# Editing a minibinder against a transcriptional repressor

The surface this binder covered on its target, a transcriptional repressor, spanned helices, loops and a little strand, mixing charged side chains with tyrosines, prolines and small polar residues. The binder, 86 residues long, met it with its second and fifth helices. All structures and binding effects described here were computed, not measured.

Target sequence: MRKAPLGPGRRQTEQRRLVWDAIQALGAHCTPEEITARIQAERPSFPRSTVYRALEAFTVAGALRPVRLGAGPTHYEIAGEDHQHAICQVCEGILHLEDSLLEELEEHLEERHRFKPLRTEVLVIGVCDSCARSARPQRQGKRNLEHVHYGA

Starting binder: SEAAREKDALFDAAEASDDPAERRRLMIRFFEVASDNGLPVDVDQLRRFVRRAGMTDAPPSVLDDAEKLAFFIMDRLYDEERAAAQ

Predicted starting complex, target first:
Amino acid sequence: MRKAPLGPGRRQTEQRRLVWDAIQALGAHCTPEEITARIQAERPSFPRSTVYRALEAFTVAGALRPVRLGAGPTHYEIAGEDHQHAICQVCEGILHLEDSLLEELEEHLEERHRFKPLRTEVLVIGVCDSCARSARPQRQGKRNLEHVHYGA
Amino acid sequence: SEAAREKDALFDAAEASDDPAERRRLMIRFFEVASDNGLPVDVDQLRRFVRRAGMTDAPPSVLDDAEKLAFFIMDRLYDEERAAAQ
């Protein structure tokens, strides 16, 4: 389990730990409201500002990556984890990308450009087929999209 | 209380400011003082801020709930603060 980045102060350290643990428990892309609600389930008076201050500190330290999905709330992901995926900005569904596509990209860079990749992270933001065809698409929360290949 | 007066003074200063960056900074501080001290926020104050800031994409269910509206505003303010720091 990845340790939370820590700052000075014992109270601030515990509050940041609670936020970090909530992020890890919520998994991929979570919002400040979801993080706050999870902590408040056990600590009803936990301040929303403490969540935002922790998110800012983690983002500045490079531990989190903020992701904006369309007009919706900002989502946060733990930076540096193996997150090769596409997110539908409408329903927030996740399509996990095949490792072979990443390998092909890295091989191309090495073979054709003599560029040695040290780390590759891929995030695609778009619209899933279901939402693209729907007359009334709406947010459905974090879920894995069915892995379907269209064409050929 | 002193915190309550500071919170209200911060909102008043933000409402009086014509500088979007100053308004953003004052409103972030307003939310921090309110949240750190367990102070309520007035949904009508937040609705006025949203209208003036041009945050027209807030749905009615958010505009009617002070807590949801606070999250909506804070999300935009922190996003803008990060963009300004780059």

Each candidate carried one edit to the baseline, meaning the best binder up to that point.

## Aspartate in place of Phe71

Aspartate in place of Phe71 was predicted to impair binding severely. The binder's ring had rested against the target's Pro32, Glu33, Thr36, Arg48 and Tyr52. A short, charged side chain probably could not cover that patch, and no reliable pose emerged.

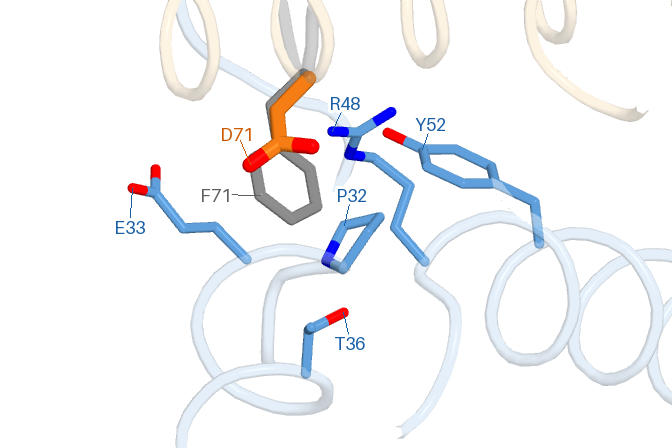
Aspartate (orange) in place of Phe71 (gray), overlaid on the baseline pose, with target Pro32, Glu33, Thr36, Arg48 and Tyr52 in blue. These views use one predicted model apiece and draw its polar contacts as dashes; the text follows the consensus of the predictions, so the two can differ.

## Leucine in place of Ser35

With leucine in place of Ser35, the binder was expected to bind far less strongly. Serine had hydrogen-bonded to the backbone of target Arg48 and Ser49. The candidate could not be placed with confidence, perhaps because leucine added bulk while removing the hydroxyl.

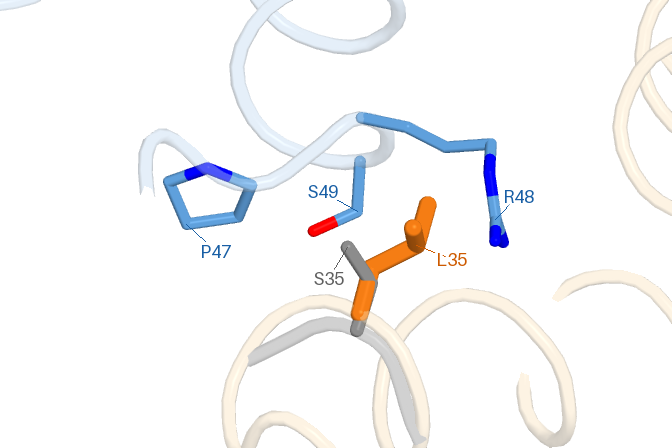
Leucine in place of Ser35, overlaid near target Pro47, Arg48 and Ser49.

## Valine in place of Asp75

Predicted binding worsened sharply with valine in place of Asp75. On the target, aspartate had formed a salt bridge with Arg68, touched Pro73 and hydrogen-bonded to Thr74. Valine's side chain had no polar atoms to offer, which may explain the uncertain pose.

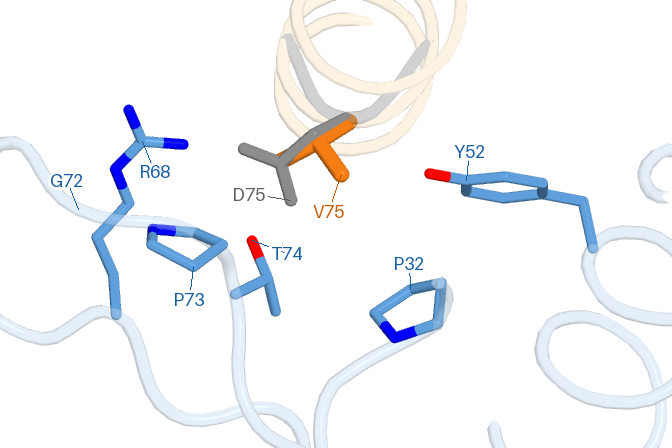
Valine in place of Asp75, overlaid near target Arg68, Pro73 and Thr74.

## Methionine in place of Phe71

Against the baseline, methionine in place of Phe71 gave a much looser modelled hold. No dependable pose replaced the ring's packing. Being hydrophobic was apparently not enough, suggesting that this patch suited a broad, rigid side chain.

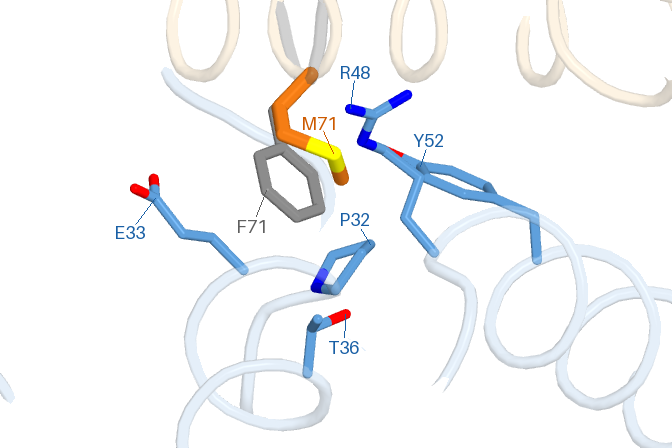
Methionine in place of Phe71, overlaid near target Pro32, Arg48 and Tyr52.

## Aspartate in place of Lys68

Aspartate in place of Lys68 sent predicted binding steeply downward. Lysine had paired with target Glu33, so the edit plausibly turned attraction into repulsion, although the new pose was too uncertain to confirm it.

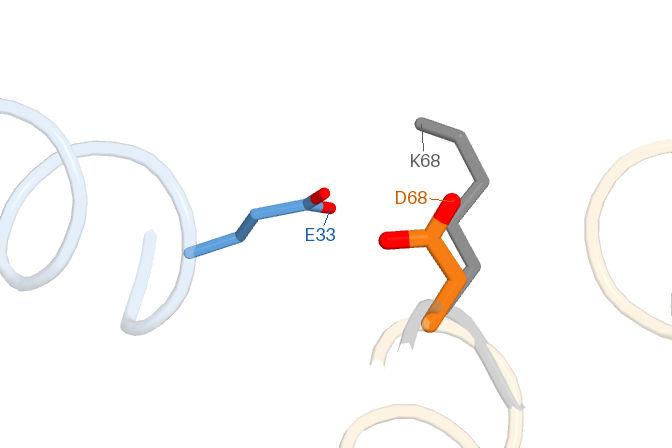
Aspartate in place of Lys68, overlaid near target Glu33.

## Glutamine in place of Asp36

The prediction for glutamine in place of Asp36 was a large impairment. Aspartate had made a hydrogen bond to target Ser49 and a salt bridge to target Arg53. The neutral amide yielded no convincing complex, pointing to a need for the charge.

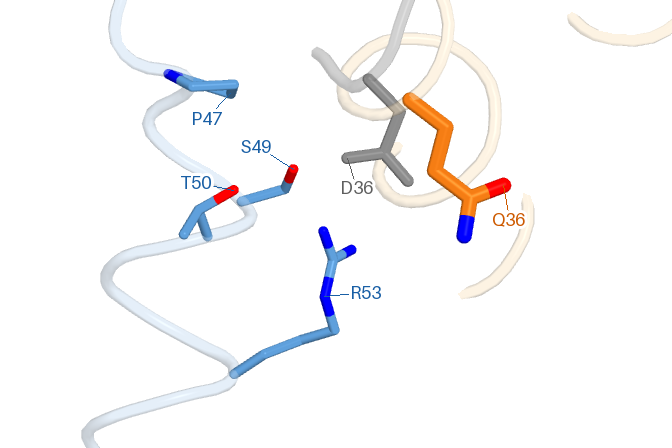
Glutamine in place of Asp36, overlaid near target Ser49 and Arg53.

## Glutamine in place of Asp75

Given glutamine in place of Asp75, the binder was predicted to bind much more weakly. Its placement was unresolved. Glutamine could form hydrogen bonds, but was longer and uncharged, probably a poor match for target Thr74 and Arg68.

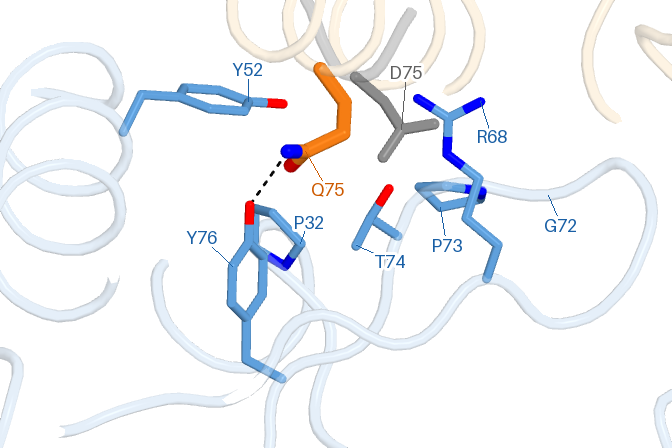
Glutamine in place of Asp75, with target Arg68, Pro73 and Thr74.

## Proline in place of Glu32

Computed binding worsened with proline in place of Glu32. The glutamate had leaned on target Ser49, and the candidate had no trustworthy pose. Proline, lacking a backbone amide hydrogen, may have disturbed the binder's second helix.

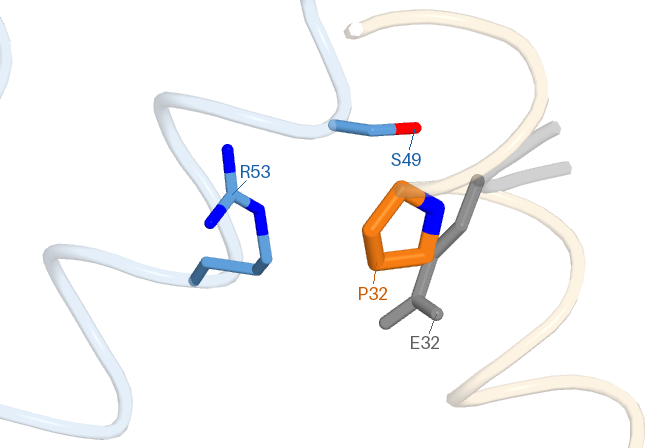
Proline in place of Glu32, with target Ser49 and Arg53.

## Glutamate in place of Asp36

With glutamate in place of Asp36, the modelled hold was about as firm as the baseline's. The longer acid kept the salt bridge to target Arg53 but lost the hydrogen bond to target Ser49, suggesting that charge mattered more. The baseline kept its aspartate.

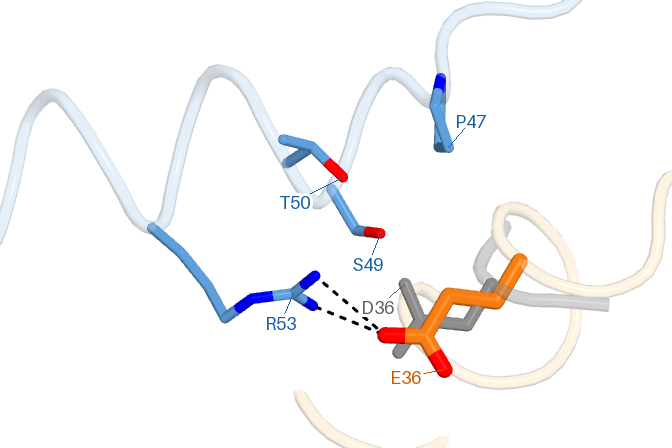
Glutamate in place of Asp36, with target Ser49 and Arg53.

## Histidine in place of Asp36

Histidine in place of Asp36 pushed predicted binding far down. Like glutamine, it gave no reliable pose, and the likely reason was the same: it offered target Arg53 no negative charge.

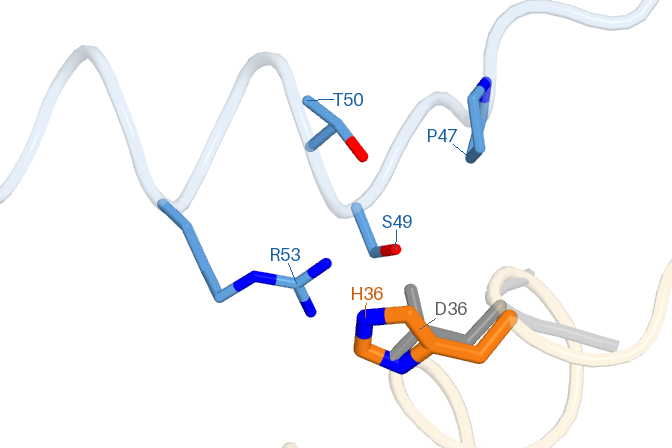
Histidine in place of Asp36, overlaid near target Ser49 and Arg53.

## Arginine in place of Tyr78

Arginine in place of Tyr78 brought a major predicted impairment. The binder's tyrosine had lain against target Tyr52. The new arrangement was uncertain, but trading an aromatic ring for a positive charge probably fitted this arginine-rich surface badly.

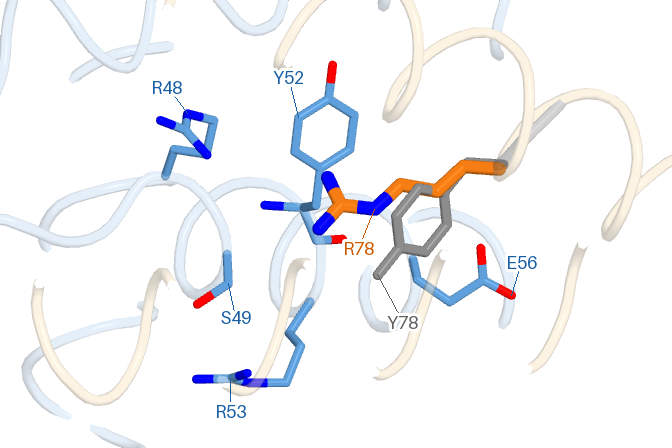
Arginine in place of Tyr78, overlaid near target Tyr52, Arg53 and Glu56.

## Methionine in place of Glu81

With methionine in place of Glu81, the binder was expected to bind more strongly. Glutamate, late in the fifth helix, had made no lasting contact, whereas methionine settled against target Glu56. Added packing may have helped, as may removing an acid near another acid. This candidate became the baseline.

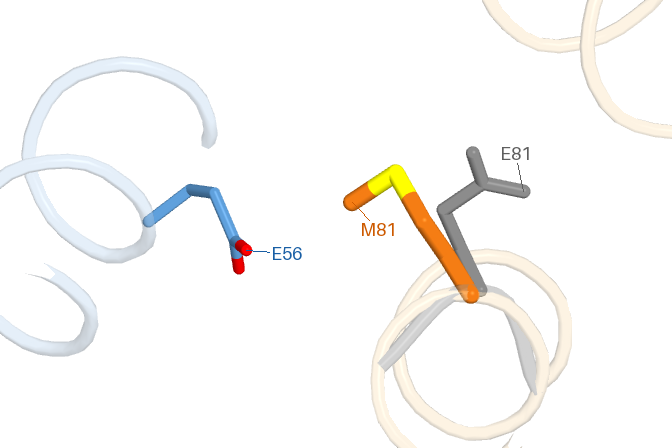
Methionine in place of Glu81, with target Glu56.

## Methionine in place of Asp75

Modelled binding deteriorated greatly with methionine in place of Asp75, and no credible pose emerged. Branched, polar and flexible replacements had now all fared poorly, implicating the carboxylate's bonds to target Arg68 and Thr74.

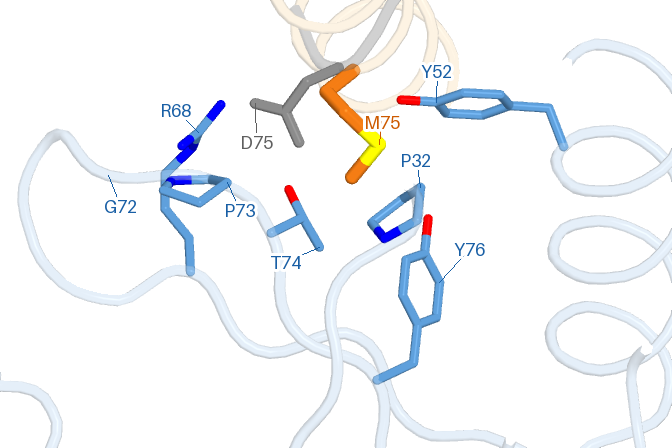
Methionine in place of Asp75, overlaid near target Arg68, Pro73 and Thr74.

## Valine in place of Met74

Compared with the baseline, valine in place of Met74 loosened the predicted hold. Methionine had touched both Arg48 and Tyr52 on the target, while valine reached only Tyr52. Its shorter side chain probably accounted for the loss.

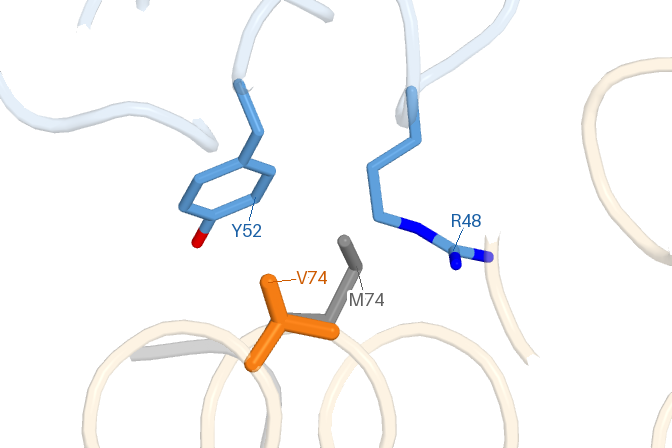
Valine in place of Met74, with target Arg48 and Tyr52.

## Tyrosine in place of Arg76

Tyrosine in place of Arg76 left predicted binding roughly level. Arginine had hydrogen-bonded to the backbone of target Ala71, but sat near the like charge of target Arg68. Tyrosine made no persistent contact, while binder Arg82 gained packing against the target's own Tyr76. Gains and losses may have cancelled, and the edit was not kept.

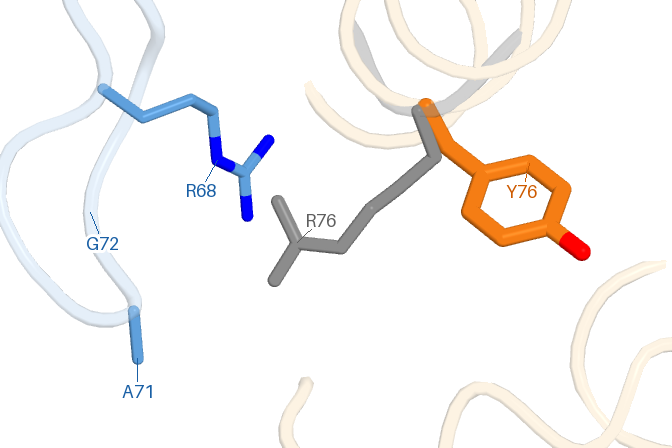
Tyrosine in place of Arg76, with target Arg68, Ala71 and Gly72.

## Glutamate in place of Phe71

Glutamate in place of Phe71 was computed to be a severe impairment. As with aspartate and methionine, the binder found no dependable position, reinforcing the inference that the ring's broad packing was hard to replace.

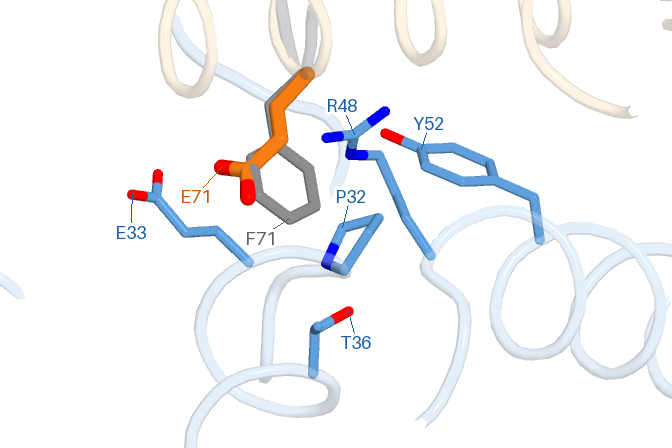
Glutamate in place of Phe71, overlaid near target Glu33, Arg48 and Tyr52.

## Aspartate in place of Ser35

Carrying aspartate in place of Ser35, the binder was predicted to bind more tightly. Aspartate kept serine's hydrogen bonds to target Ser49, exchanged the backbone bond to target Arg48 for a salt bridge, and nestled against both residues and neighbouring Pro47. Binder Asp79 also gained a hydrogen bond to target Thr74. A short acid apparently added charge pairing without crowding the site. The edit joined Met81 in the baseline.

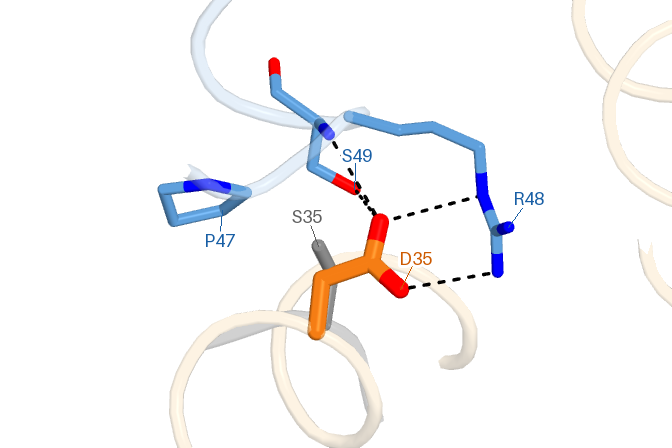
Aspartate in place of Ser35, with target Pro47, Arg48 and Ser49.

## Glutamine in place of Asp35

Glutamine in place of Asp35 drove computed binding sharply downward. On the target, it still reached the backbone of Ser49, but lost the other bond to that serine, the Arg48 salt bridge and the Pro47 contact. Binder Phe31, Glu32 and Asp79 also lost hydrogen bonds, though binder Asp36 gained one. Extra length and missing charge may both have contributed, and Asp35 stayed.

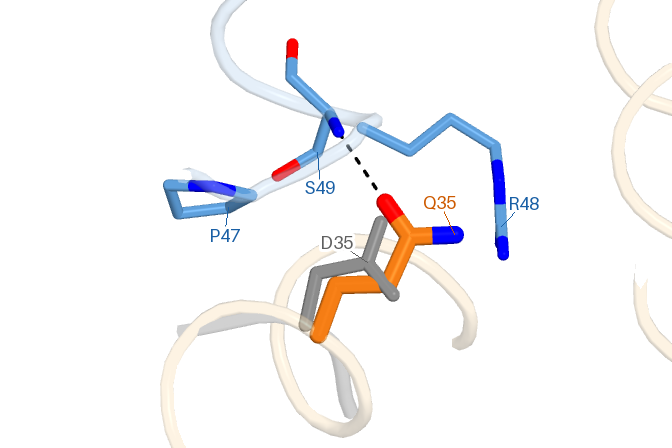
Glutamine in place of Asp35, with target Pro47, Arg48 and Ser49.

## Valine in place of Phe31

Predicted binding held about steady with valine in place of Phe31. Valine only grazed target Arg48 and Ser49, and the backbone at binder positions 31 and 32 stopped hydrogen-bonding to that serine. Binder Asp35 and Met74 lost some packing too. The contacts did not explain why this cost so little. The edit was not carried forward.

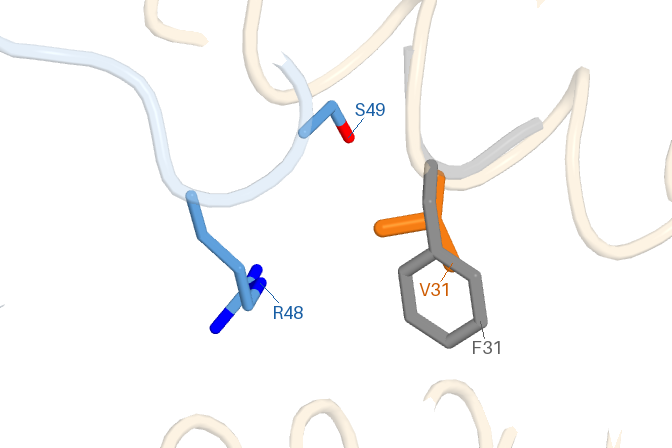
Valine in place of Phe31, with target Arg48 and Ser49.

## The resulting design

The best design combined methionine in place of Glu81 with aspartate in place of Ser35. It was predicted to bind far better than the start, with a confidently modelled interface.

Final binder: SEAAREKDALFDAAEASDDPAERRRLMIRFFEVADDNGLPVDVDQLRRFVRRAGMTDAPPSVLDDAEKLAFFIMDRLYDEMRAAAQ

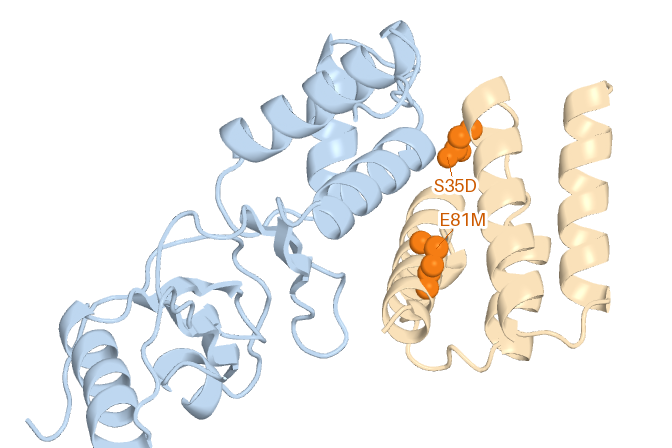
The final complex, with the target in pale blue, the binder in pale orange, and binder Asp35 and Met81 as orange spheres.

## What this target wants from a binder

On the binder's fifth helix, the predictions favored large side chains around target Tyr52: phenylalanine at 71, a long methionine at 74 and tyrosine at 78. Around that core, they favored lysine at 68 for target Glu33, aspartate at 75 for target Thr74, and methionine over glutamate at 81 beside target Glu56.

On the second helix, they favored acids facing the target's arginines: a short aspartate at 35 for Arg48, and either aspartate or glutamate at 36 for Arg53. Binder positions 31 and 76 each tolerated the one replacement tried.

The predictions argued against replacing the rings at 71 or 78, shortening 74, reversing the charge at 68, neutralizing 36 or 75, putting leucine or glutamine at 35, and introducing proline at 32.